The target was a tRNA-specific adenosine deaminase from Ktedonobacterales, or possibly one domain of it: METDRFYLELALQEAERAGQEGTYPIGALVVDPDGIILSKGRNQVYSAGDYTAHAEVDAIRNAGGRLMALSYREKCALYTTLEPCLMCTGALLLANIARVVWAANDPDYGALHTCYDGGLYPALFAPLLMTATPDPIIANCVHDLMQQWIADPKPQKARWTGMKQ

The starting binder was a nanobody of 121 residues, numbered here sequentially along the chain: QVQLVESGGGLVQAGGSLRLSCAASGYTDSIRERGWFRQAPGKEREGVAAMRLGWDVPLYADSVKGRFTISRDKGKNTVYLQMDSLKPEDTATYYCAAAVARGMYDYEIQWGQGTQVTVSS

Modelled complex:
Amino acid sequence: METDRFYLELALQEAERAGQEGTYPIGALVVDPDGIILSKGRNQVYSAGDYTAHAEVDAIRNAGGRLMALSYREKCALYTTLEPCLMCTGALLLANIARVVWAANDPDYGALHTCYDGGLYPALFAPLLMTATPDPIIANCVHDLMQQWIADPKPQKARWTGMKQ
Amino acid sequence: QVQLVESGGGLVQAGGSLRLSCAASGYTDSIRERGWFRQAPGKEREGVAAMRLGWDVPLYADSVKGRFTISRDKGKNTVYLQMDSLKPEDTATYYCAAAVARGMYDYEIQWGQGTQVTVSS
Repeated sequence: METDRFYLELALQEAERAGQEGTYPIGALVVDPDGIILSKGRNQVYSAGDYTAHAEVDAIRNAGGRLMALSYREKCALYTTLEPCLMCTGALLLANIARVVWAANDPDYGALHTCYDGGLYPALFAPLLMTATPDPIIANCVHDLMQQWIADPKPQKARWTGMKQ
Repeated sequence: QVQLVESGGGLVQAGGSLRLSCAASGYTDSIRERGWFRQAPGKEREGVAAMRLGWDVPLYADSVKGRFTISRDKGKNTVYLQMDSLKPEDTATYYCAAAVARGMYDYEIQWGQGTQVTVSS
């Protein structure tokens, strides 16, 4: 989808910024029903020292109370570079996001497929539209960023204590 | 829990090759990395090679880069260590290991029983 590619490219720019800041290269946006970007977010786990500072939560918090307005409630989209984990899946559902789009699946911590396919909380998932990996070029870019991050020997990362990168 | 079983060790002349295998069974869904450690007599256990499974990112100790290759069979929960150009200093007990996730940011290590590799000069 050309429109989804446009927003995922912007989320990818936030992901690149997070990587340059020394944290997981993951980015996200909240987009209103008219296509206007309400907010941007990026991972800050290691840059802010906060294990909960995920890109999706950051974007939702930066949109703030606007998501509670009747004109936006259940009408906004969340675009993210990587499949939401369990925490971020809960956050987007409770924030009344109408549609979630992610560029690449997360083989380690992606939870949105698992929760949805497992039939968990069907009333929360029922109004949610989901679009997984709509653009293979952007998916490959995200995959490359994540591989570079995983291989990067940063002292603050939890790794095997006897293994040097 | 997770059980790891190594195989493929043995005696080989310097310059030779061996391929180690490590099969995992039990509750394997939480395994994020698989790898190989080794311990020579009187030495501390040291990391040799590891792989982040979901992202296929290999890591190597400097002492084995270019000589050893870690790989996996995606469908069989099995990880391999191809060891080429073996040297007497590679003589050690080789242990496979699995990093089992404890949340997103920490790991518990599960160990195999070890397999002996002896490289004669």

The site combined a helical face, bearing the target's His143, Met146, Gln147, Ile150 and Ala151, with several loops. These offered the acidic Asp108, the rings of Tyr109 and Trp160, and a cluster of Tyr24, Val45, Tyr51 and His54. The nanobody met the helix with CDR2 and the loops mainly with CDR1 and CDR3. All structures and binding effects described here were inferred by computation, and none was observed in an experiment. Each mutant was made from the best design up to that point, called the template, and judged against it.

With leucine in place of Asp56, the binder was predicted to hold the target far less strongly. This CDR2 aspartate had only grazed the target's Gln147, and the mutant could not be placed reliably on the target. So slight a contact did not explain the loss, although a small polar residue may have helped to shape the loop.

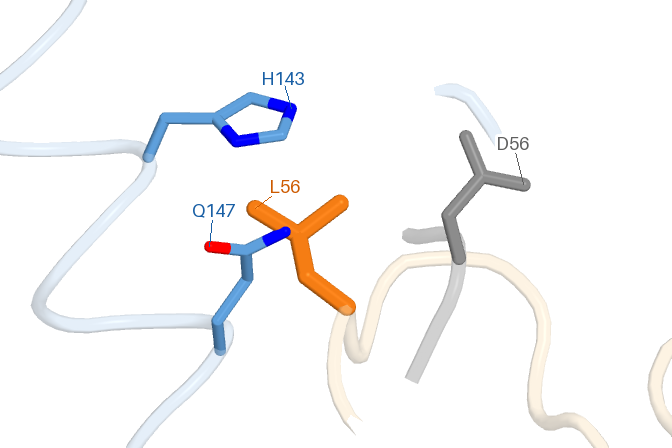
Leucine in place of Asp56, laid onto the template's pose near the target's His143 and Gln147, with the old side chain gray, the new one orange and target residues blue. These views use one predicted model apiece and draw its polar contacts as dashes; the text goes by what most predictions agree on, which may be fewer bonds.

Glutamine in place of Arg52, lysine in place of Gly54 and leucine in place of Ala99: a much worse predicted binder, with no dependable docking geometry. In CDR2, Arg52 had formed a salt bridge with the target's Asp108 and leaned on Ile150, while Gly54 had brushed Pro107 and Asp108. Ala99 of CDR3 had rested on the target's Trp160. Neutral glutamine could not form the ion pair, and the larger residues may have crowded their neighbors, but these effects could not be separated.

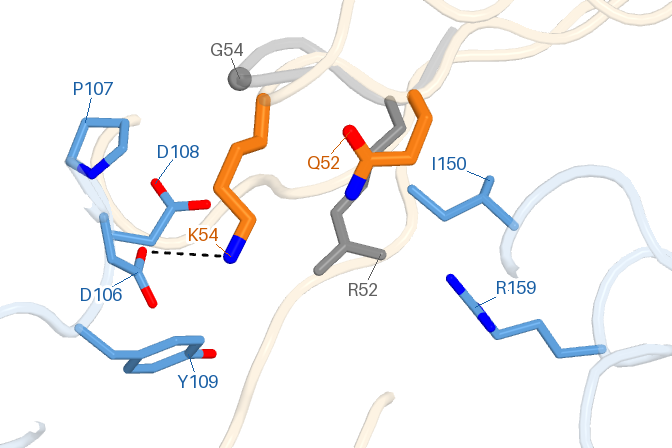
Lysine in place of Gly54 and glutamine in place of Arg52, with the target's Asp106 to Tyr109, Ile150 and Arg159.

Proline in place of Glu33, when introduced into the template, shifted predicted binding sharply for the worse and left the pose uncertain. The CDR1 glutamate had lain against the target's Trp160 and hydrogen-bonded to it. Proline has no polar side-chain group and also restricts the backbone, and either property could have been responsible.

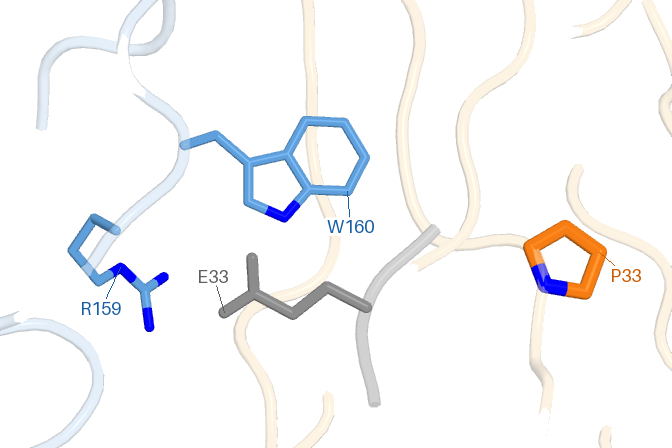
Proline in place of Glu33, laid onto the template's pose beside the target's Arg159 and Trp160.

Given serine in place of Pro58, the binder was expected to bind more strongly. The CDR2 proline had made no lasting contact, and serine only skimmed the target's Gln165, but the binder's adjacent Leu59 now settled against the target's Ala151. Removing the proline ring plausibly let this stretch of backbone fit more closely. The mutant became the template.

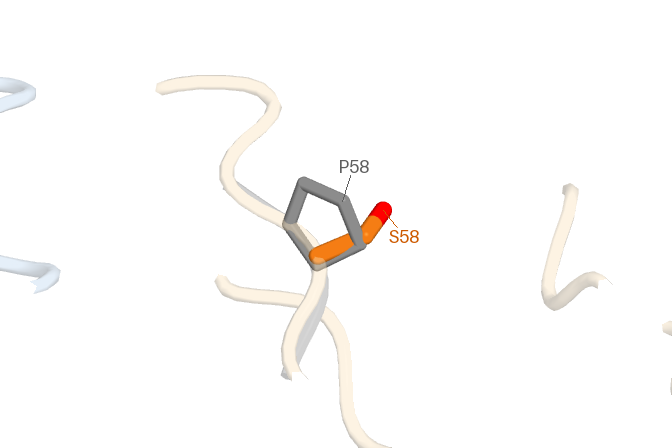
Serine in place of Pro58, with no target residue near enough to be drawn.

Leucine in place of Trp55, tryptophan in place of Leu59 and isoleucine in place of Gly103: a far poorer binder by prediction, lacking a credible pose. In CDR2, Trp55 had nestled among the target's Leu82, Asp106, Pro107, His143, Met146 and Ile150, and Leu59 had lain along Ala151 and Met163 to Gln165. Gly103 of CDR3 had just reached the target's Tyr109. Two well-fitted side chains changed size at once, so no single edit could be blamed.

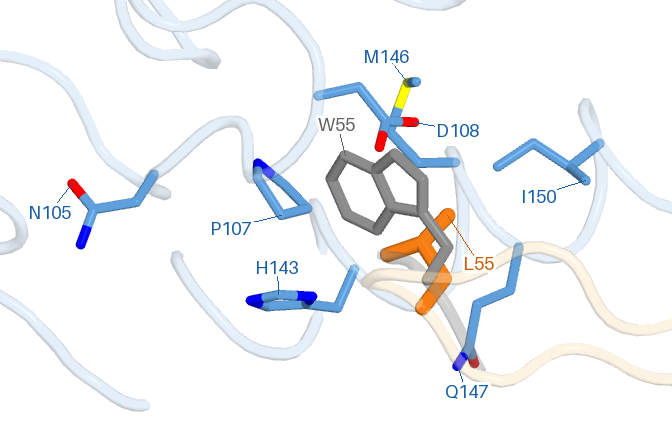
Leucine in place of Trp55, laid onto the template's pose among the target's Pro107, His143, Met146, Gln147 and Ile150.

Serine in place of Trp55, made alone in the template, moved computed binding steeply downward, and again no trustworthy pose emerged. Serine could in principle have kept the backbone hydrogen bond to the target's Gln147, but it could not cover the largely nonpolar pocket beside it. The broad indole ring appeared to be an anchor, a reading consistent with the leucine mutant.

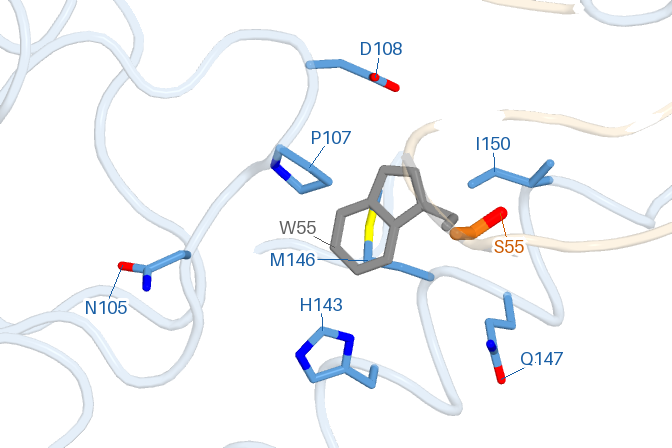
Serine in place of Trp55, laid onto the template's pose among the target's Pro107, His143, Met146, Gln147 and Ile150.

Edited with valine in place of Gly54, tyrosine in place of Val57 and phenylalanine in place of Tyr105, the binder was predicted to bind much less strongly, and its position was unresolved. Gly54 had sat at the edge of the target's Pro107 and Asp108, and Val57 against Gln147, Ile150 and Ala151. Tyr105 of CDR3 had touched the target's Tyr24, Val45 and Tyr51 and hydrogen-bonded to His54 and the Tyr51 backbone. Added bulk in CDR2, the missing hydroxyl, or both could have accounted for the result.

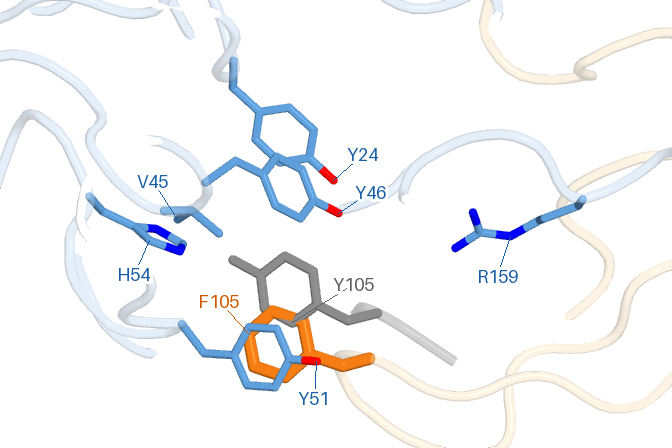
Phenylalanine in place of Tyr105, laid onto the template's pose near the target's Tyr24, Val45, Tyr51 and His54.

Tryptophan in place of Tyr107: essentially no change in predicted binding. The CDR3 tyrosine had rested against the target's Arg159, whereas tryptophan hydrogen-bonded to the target's Tyr109. One interaction seemed to have been traded for another of similar worth, and the template was retained.

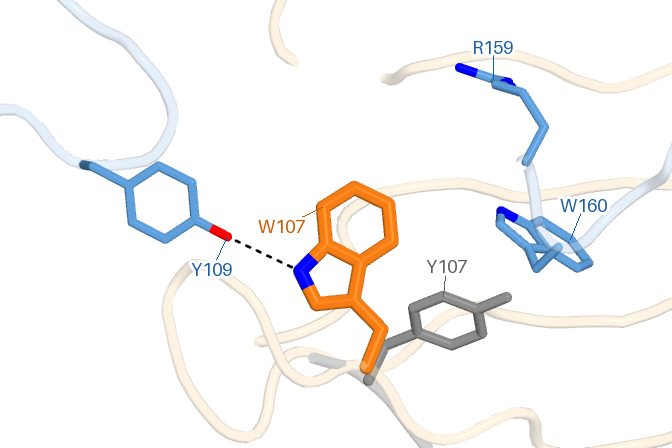
Tryptophan in place of Tyr107, with the target's Tyr109, Arg159 and Trp160.

Arginine in place of Ser58, glycine in place of Tyr105 and asparagine in place of Tyr107, set together in the template, left modelled binding about where it was. Arg58 and Asn107 found no steady partners, and Gly105 only grazed the target's Tyr46 and Tyr51. However, the binder's Met104 gave up its contact with the target's His54 and its backbone hydrogen bond to Tyr109, and moved against Tyr24, Val45 and Tyr51. By occupying the surface that Tyr105 had vacated, it may have offset the loss of the ring. These edits were not kept.

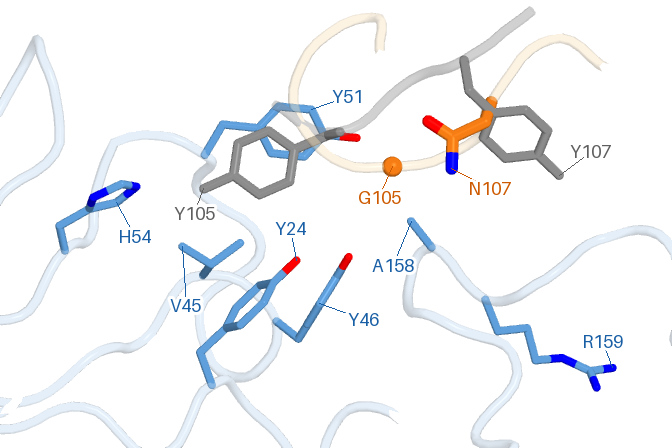
Glycine in place of Tyr105 and asparagine in place of Tyr107, with the target's Tyr24, Val45, Tyr46, Tyr51, His54 and Arg159.

With serine in place of Asp29, methionine in place of Arg34 and methionine in place of Ile109, the binder was predicted to hold on more strongly. None of the old residues had a persistent contact in the template. In CDR1, Ser29 stayed clear of the target and Met34 brushed its Trp160, while Met109 of CDR3 lay against both Arg159 and Trp160. The binder's Gly103 regained a backbone hydrogen bond to the target's Tyr109, and Ala99 parted from Trp160. Credit belonged to the set, and all three edits entered the template.

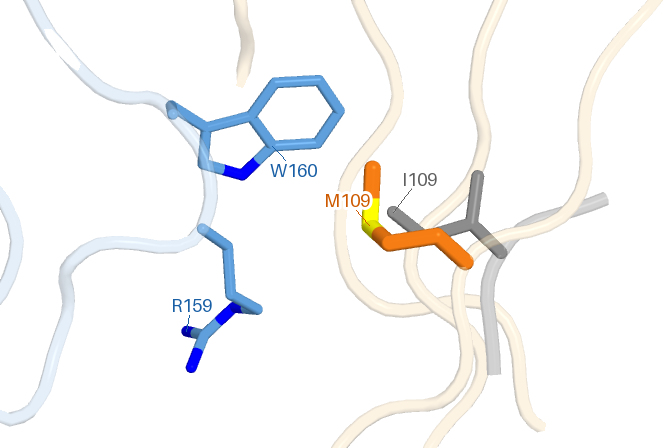
Methionine in place of Ile109, with the target's Arg159 and Trp160.

Isoleucine in place of Met109: a worse binder in the calculations. This reversal isolated one of the preceding edits. Isoleucine still reached the target's Trp160 but not Arg159, which suggested that the longer, unbranched methionine helped by spanning both. Methionine stayed.

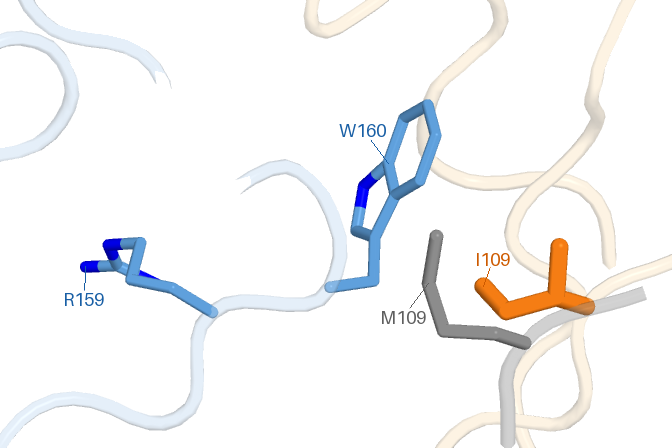
Isoleucine in place of Met109, with the target's Arg159 and Trp160.

Threonine in place of Gly103, added to the template, shifted predicted binding favorably. The glycine's backbone hydrogen bond to the target's Tyr109 was lost and threonine made only a glancing contact there, but the binder's Ala101 came to rest against that tyrosine. The contacts alone did not clearly explain the gain; threonine may have steadied CDR3 in a useful shape. This mutant became the template.

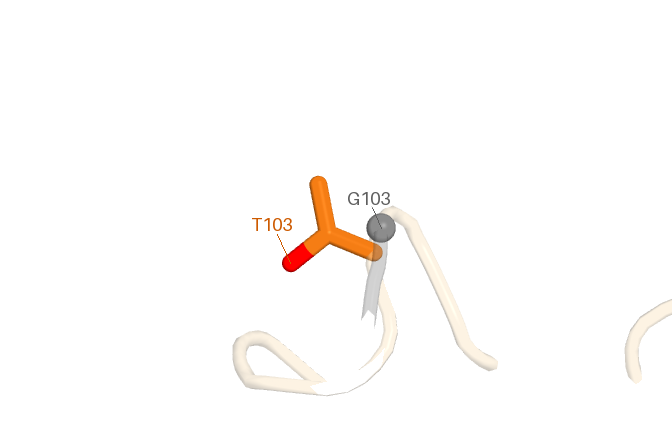
Threonine in place of Gly103, with no target residue within drawing range.

Once it carried proline in place of Gly35, the binder was expected to bind far less strongly. This CDR1 glycine had lightly touched the target's Trp160, and proline made no stable contact. Farther away, the binder's Ala50 lost the target's Met163, and Leu59 lost Lys164 and Gln165. Proline probably disturbed the surface on which the target's C-terminal tail lay.

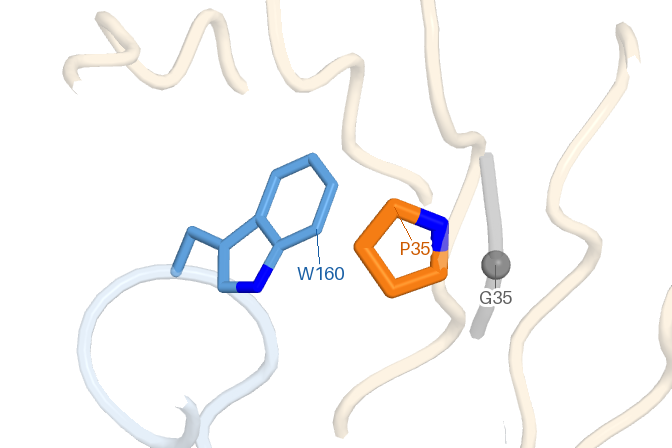
Proline in place of Gly35, with the target's Trp160.

Proline in place of Ser58, glycine in place of Thr103 and aspartate in place of Tyr107: a much weaker predicted binder. Positions 58 and 103 kept their marginal contacts. Asp107 exchanged the tyrosine's hydrogen bond to the target's Tyr109 for a salt bridge with Arg159, and the binder's Met104 gained a backbone hydrogen bond to Tyr109. Meanwhile, the binder's Glu33 lost its own salt bridge to Arg159, and Arg32 lost its salt bridge and hydrogen bond to the target's Asp108. The aspartate may have competed with Glu33, but two favorable edits had also been undone, so its share was unknown.

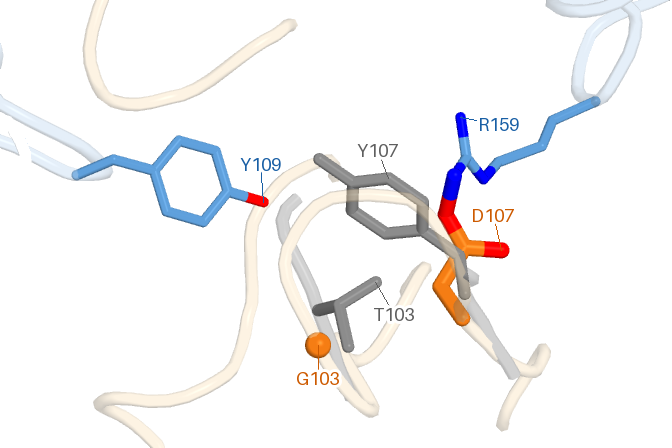
Aspartate in place of Tyr107 and glycine in place of Thr103, with the target's Tyr109 and Arg159.

Phenylalanine in place of Tyr105, now placed alone in the template, shifted computed binding unfavorably. The ring still lay against the target's Tyr24, Val45 and Tyr51, but the hydrogen bonds to His54 and the Tyr51 backbone were gone. The comparison pointed to a real contribution from the tyrosine hydroxyl.

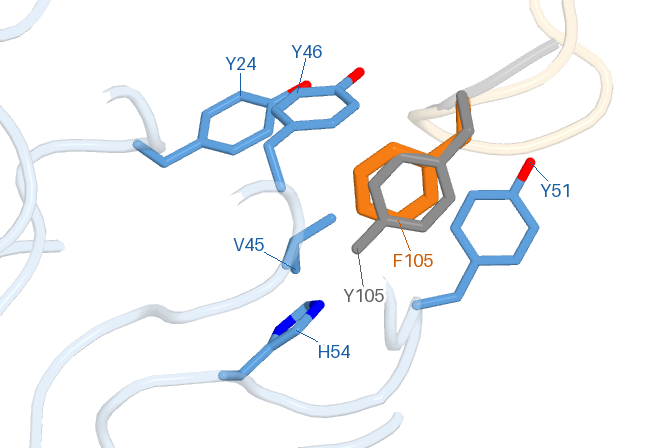
Phenylalanine in place of Tyr105, with the target's Tyr24, Val45, Tyr46, Tyr51 and His54.

With asparagine in place of Tyr105, the binder was predicted to bind less strongly. Asparagine kept a contact with the target's Tyr51 but made neither hydrogen bond and missed Tyr24 and Val45. Polarity without reach was apparently insufficient, and Met104 did not move in as it had in the mutant containing Gly105.

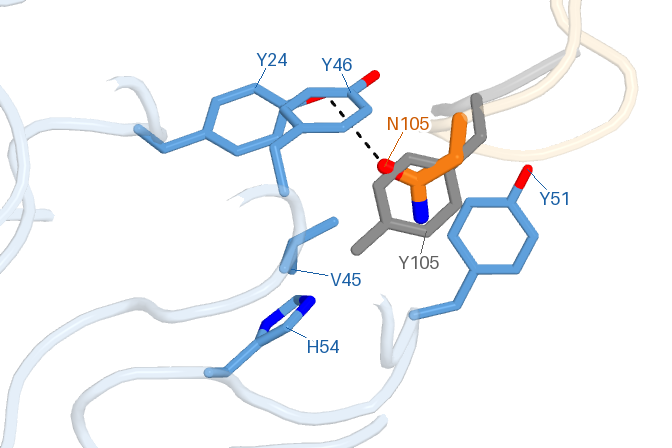
Asparagine in place of Tyr105, with the target's Tyr24, Val45, Tyr46, Tyr51 and His54.

Alanine in place of Gly35: a poorer modelled binder. Alanine grazed the target's Met163 instead of Trp160. The binder's Leu59 lost Met163, and Glu33 lost its salt bridge to the target's Arg159, although a like-charge approach between the binder's Arg52 and Arg159 also disappeared. Taken with the proline result, this suggested that even a small side chain here unsettled the target's tail.

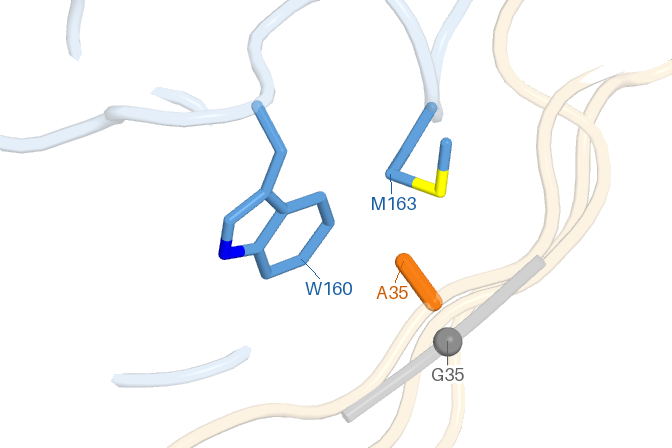
Alanine in place of Gly35, with the target's Trp160 and Met163.

The best design overall was the template completed by threonine in place of Gly103, which also carried Ser29, Met34, Ser58 and Met109. Its modelled interface was confident, and it was predicted to bind far better than the starting nanobody: QVQLVESGGGLVQAGGSLRLSCAASGYTSSIREMGWFRQAPGKEREGVAAMRLGWDVSLYADSVKGRFTISRDKGKNTVYLQMDSLKPEDTATYYCAAAVARTMYDYEMQWGQGTQVTVSS

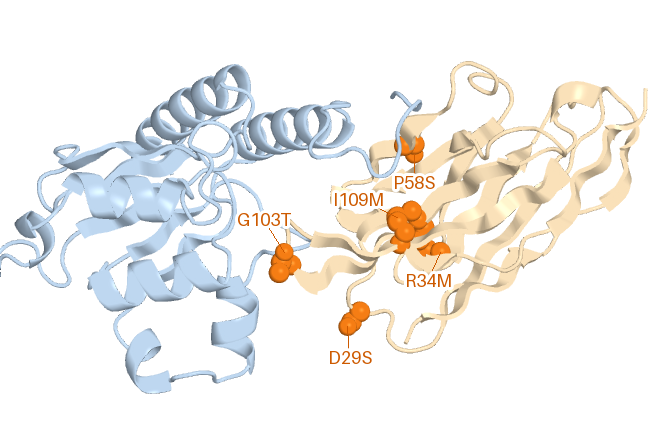
The whole final complex, with the target pale blue, the binder pale orange and the side chains that differ from the start as orange spheres.

The predictions favored a large aromatic anchor at binder position 55, in the pocket bordered by the target's Leu82, Pro107, His143, Met146 and Ile150, with the moderately sized Val57 and Leu59 nearby. At position 105 they favored tyrosine, whose ring and hydroxyl both suited the cluster around the target's Tyr51 and His54, although one rearranged mutant managed without it. The target's Trp160 was best served by the binder's Glu33 and a nonpolar surround that included Phe37 and Met109, the methionine also reaching Arg159.

In the final model, charges were paired between the binder's Arg32 and Arg52 and the target's Asp108, between Glu33 and the target's Arg159, and between the framework Asp62 and the target's Lys164, though not all were tested individually. Residues with little direct contact mattered too, and the favored choices were glycine at 35, aspartate at 56, serine at 58 and threonine at 103. The predictions weighed against shrinking Trp55, placing proline at 33, 35 or 58, and adding even a methyl group at 35. Extra bulk at 54 or 57 and an acid at 107 were also suspect, but only on the evidence of combined edits.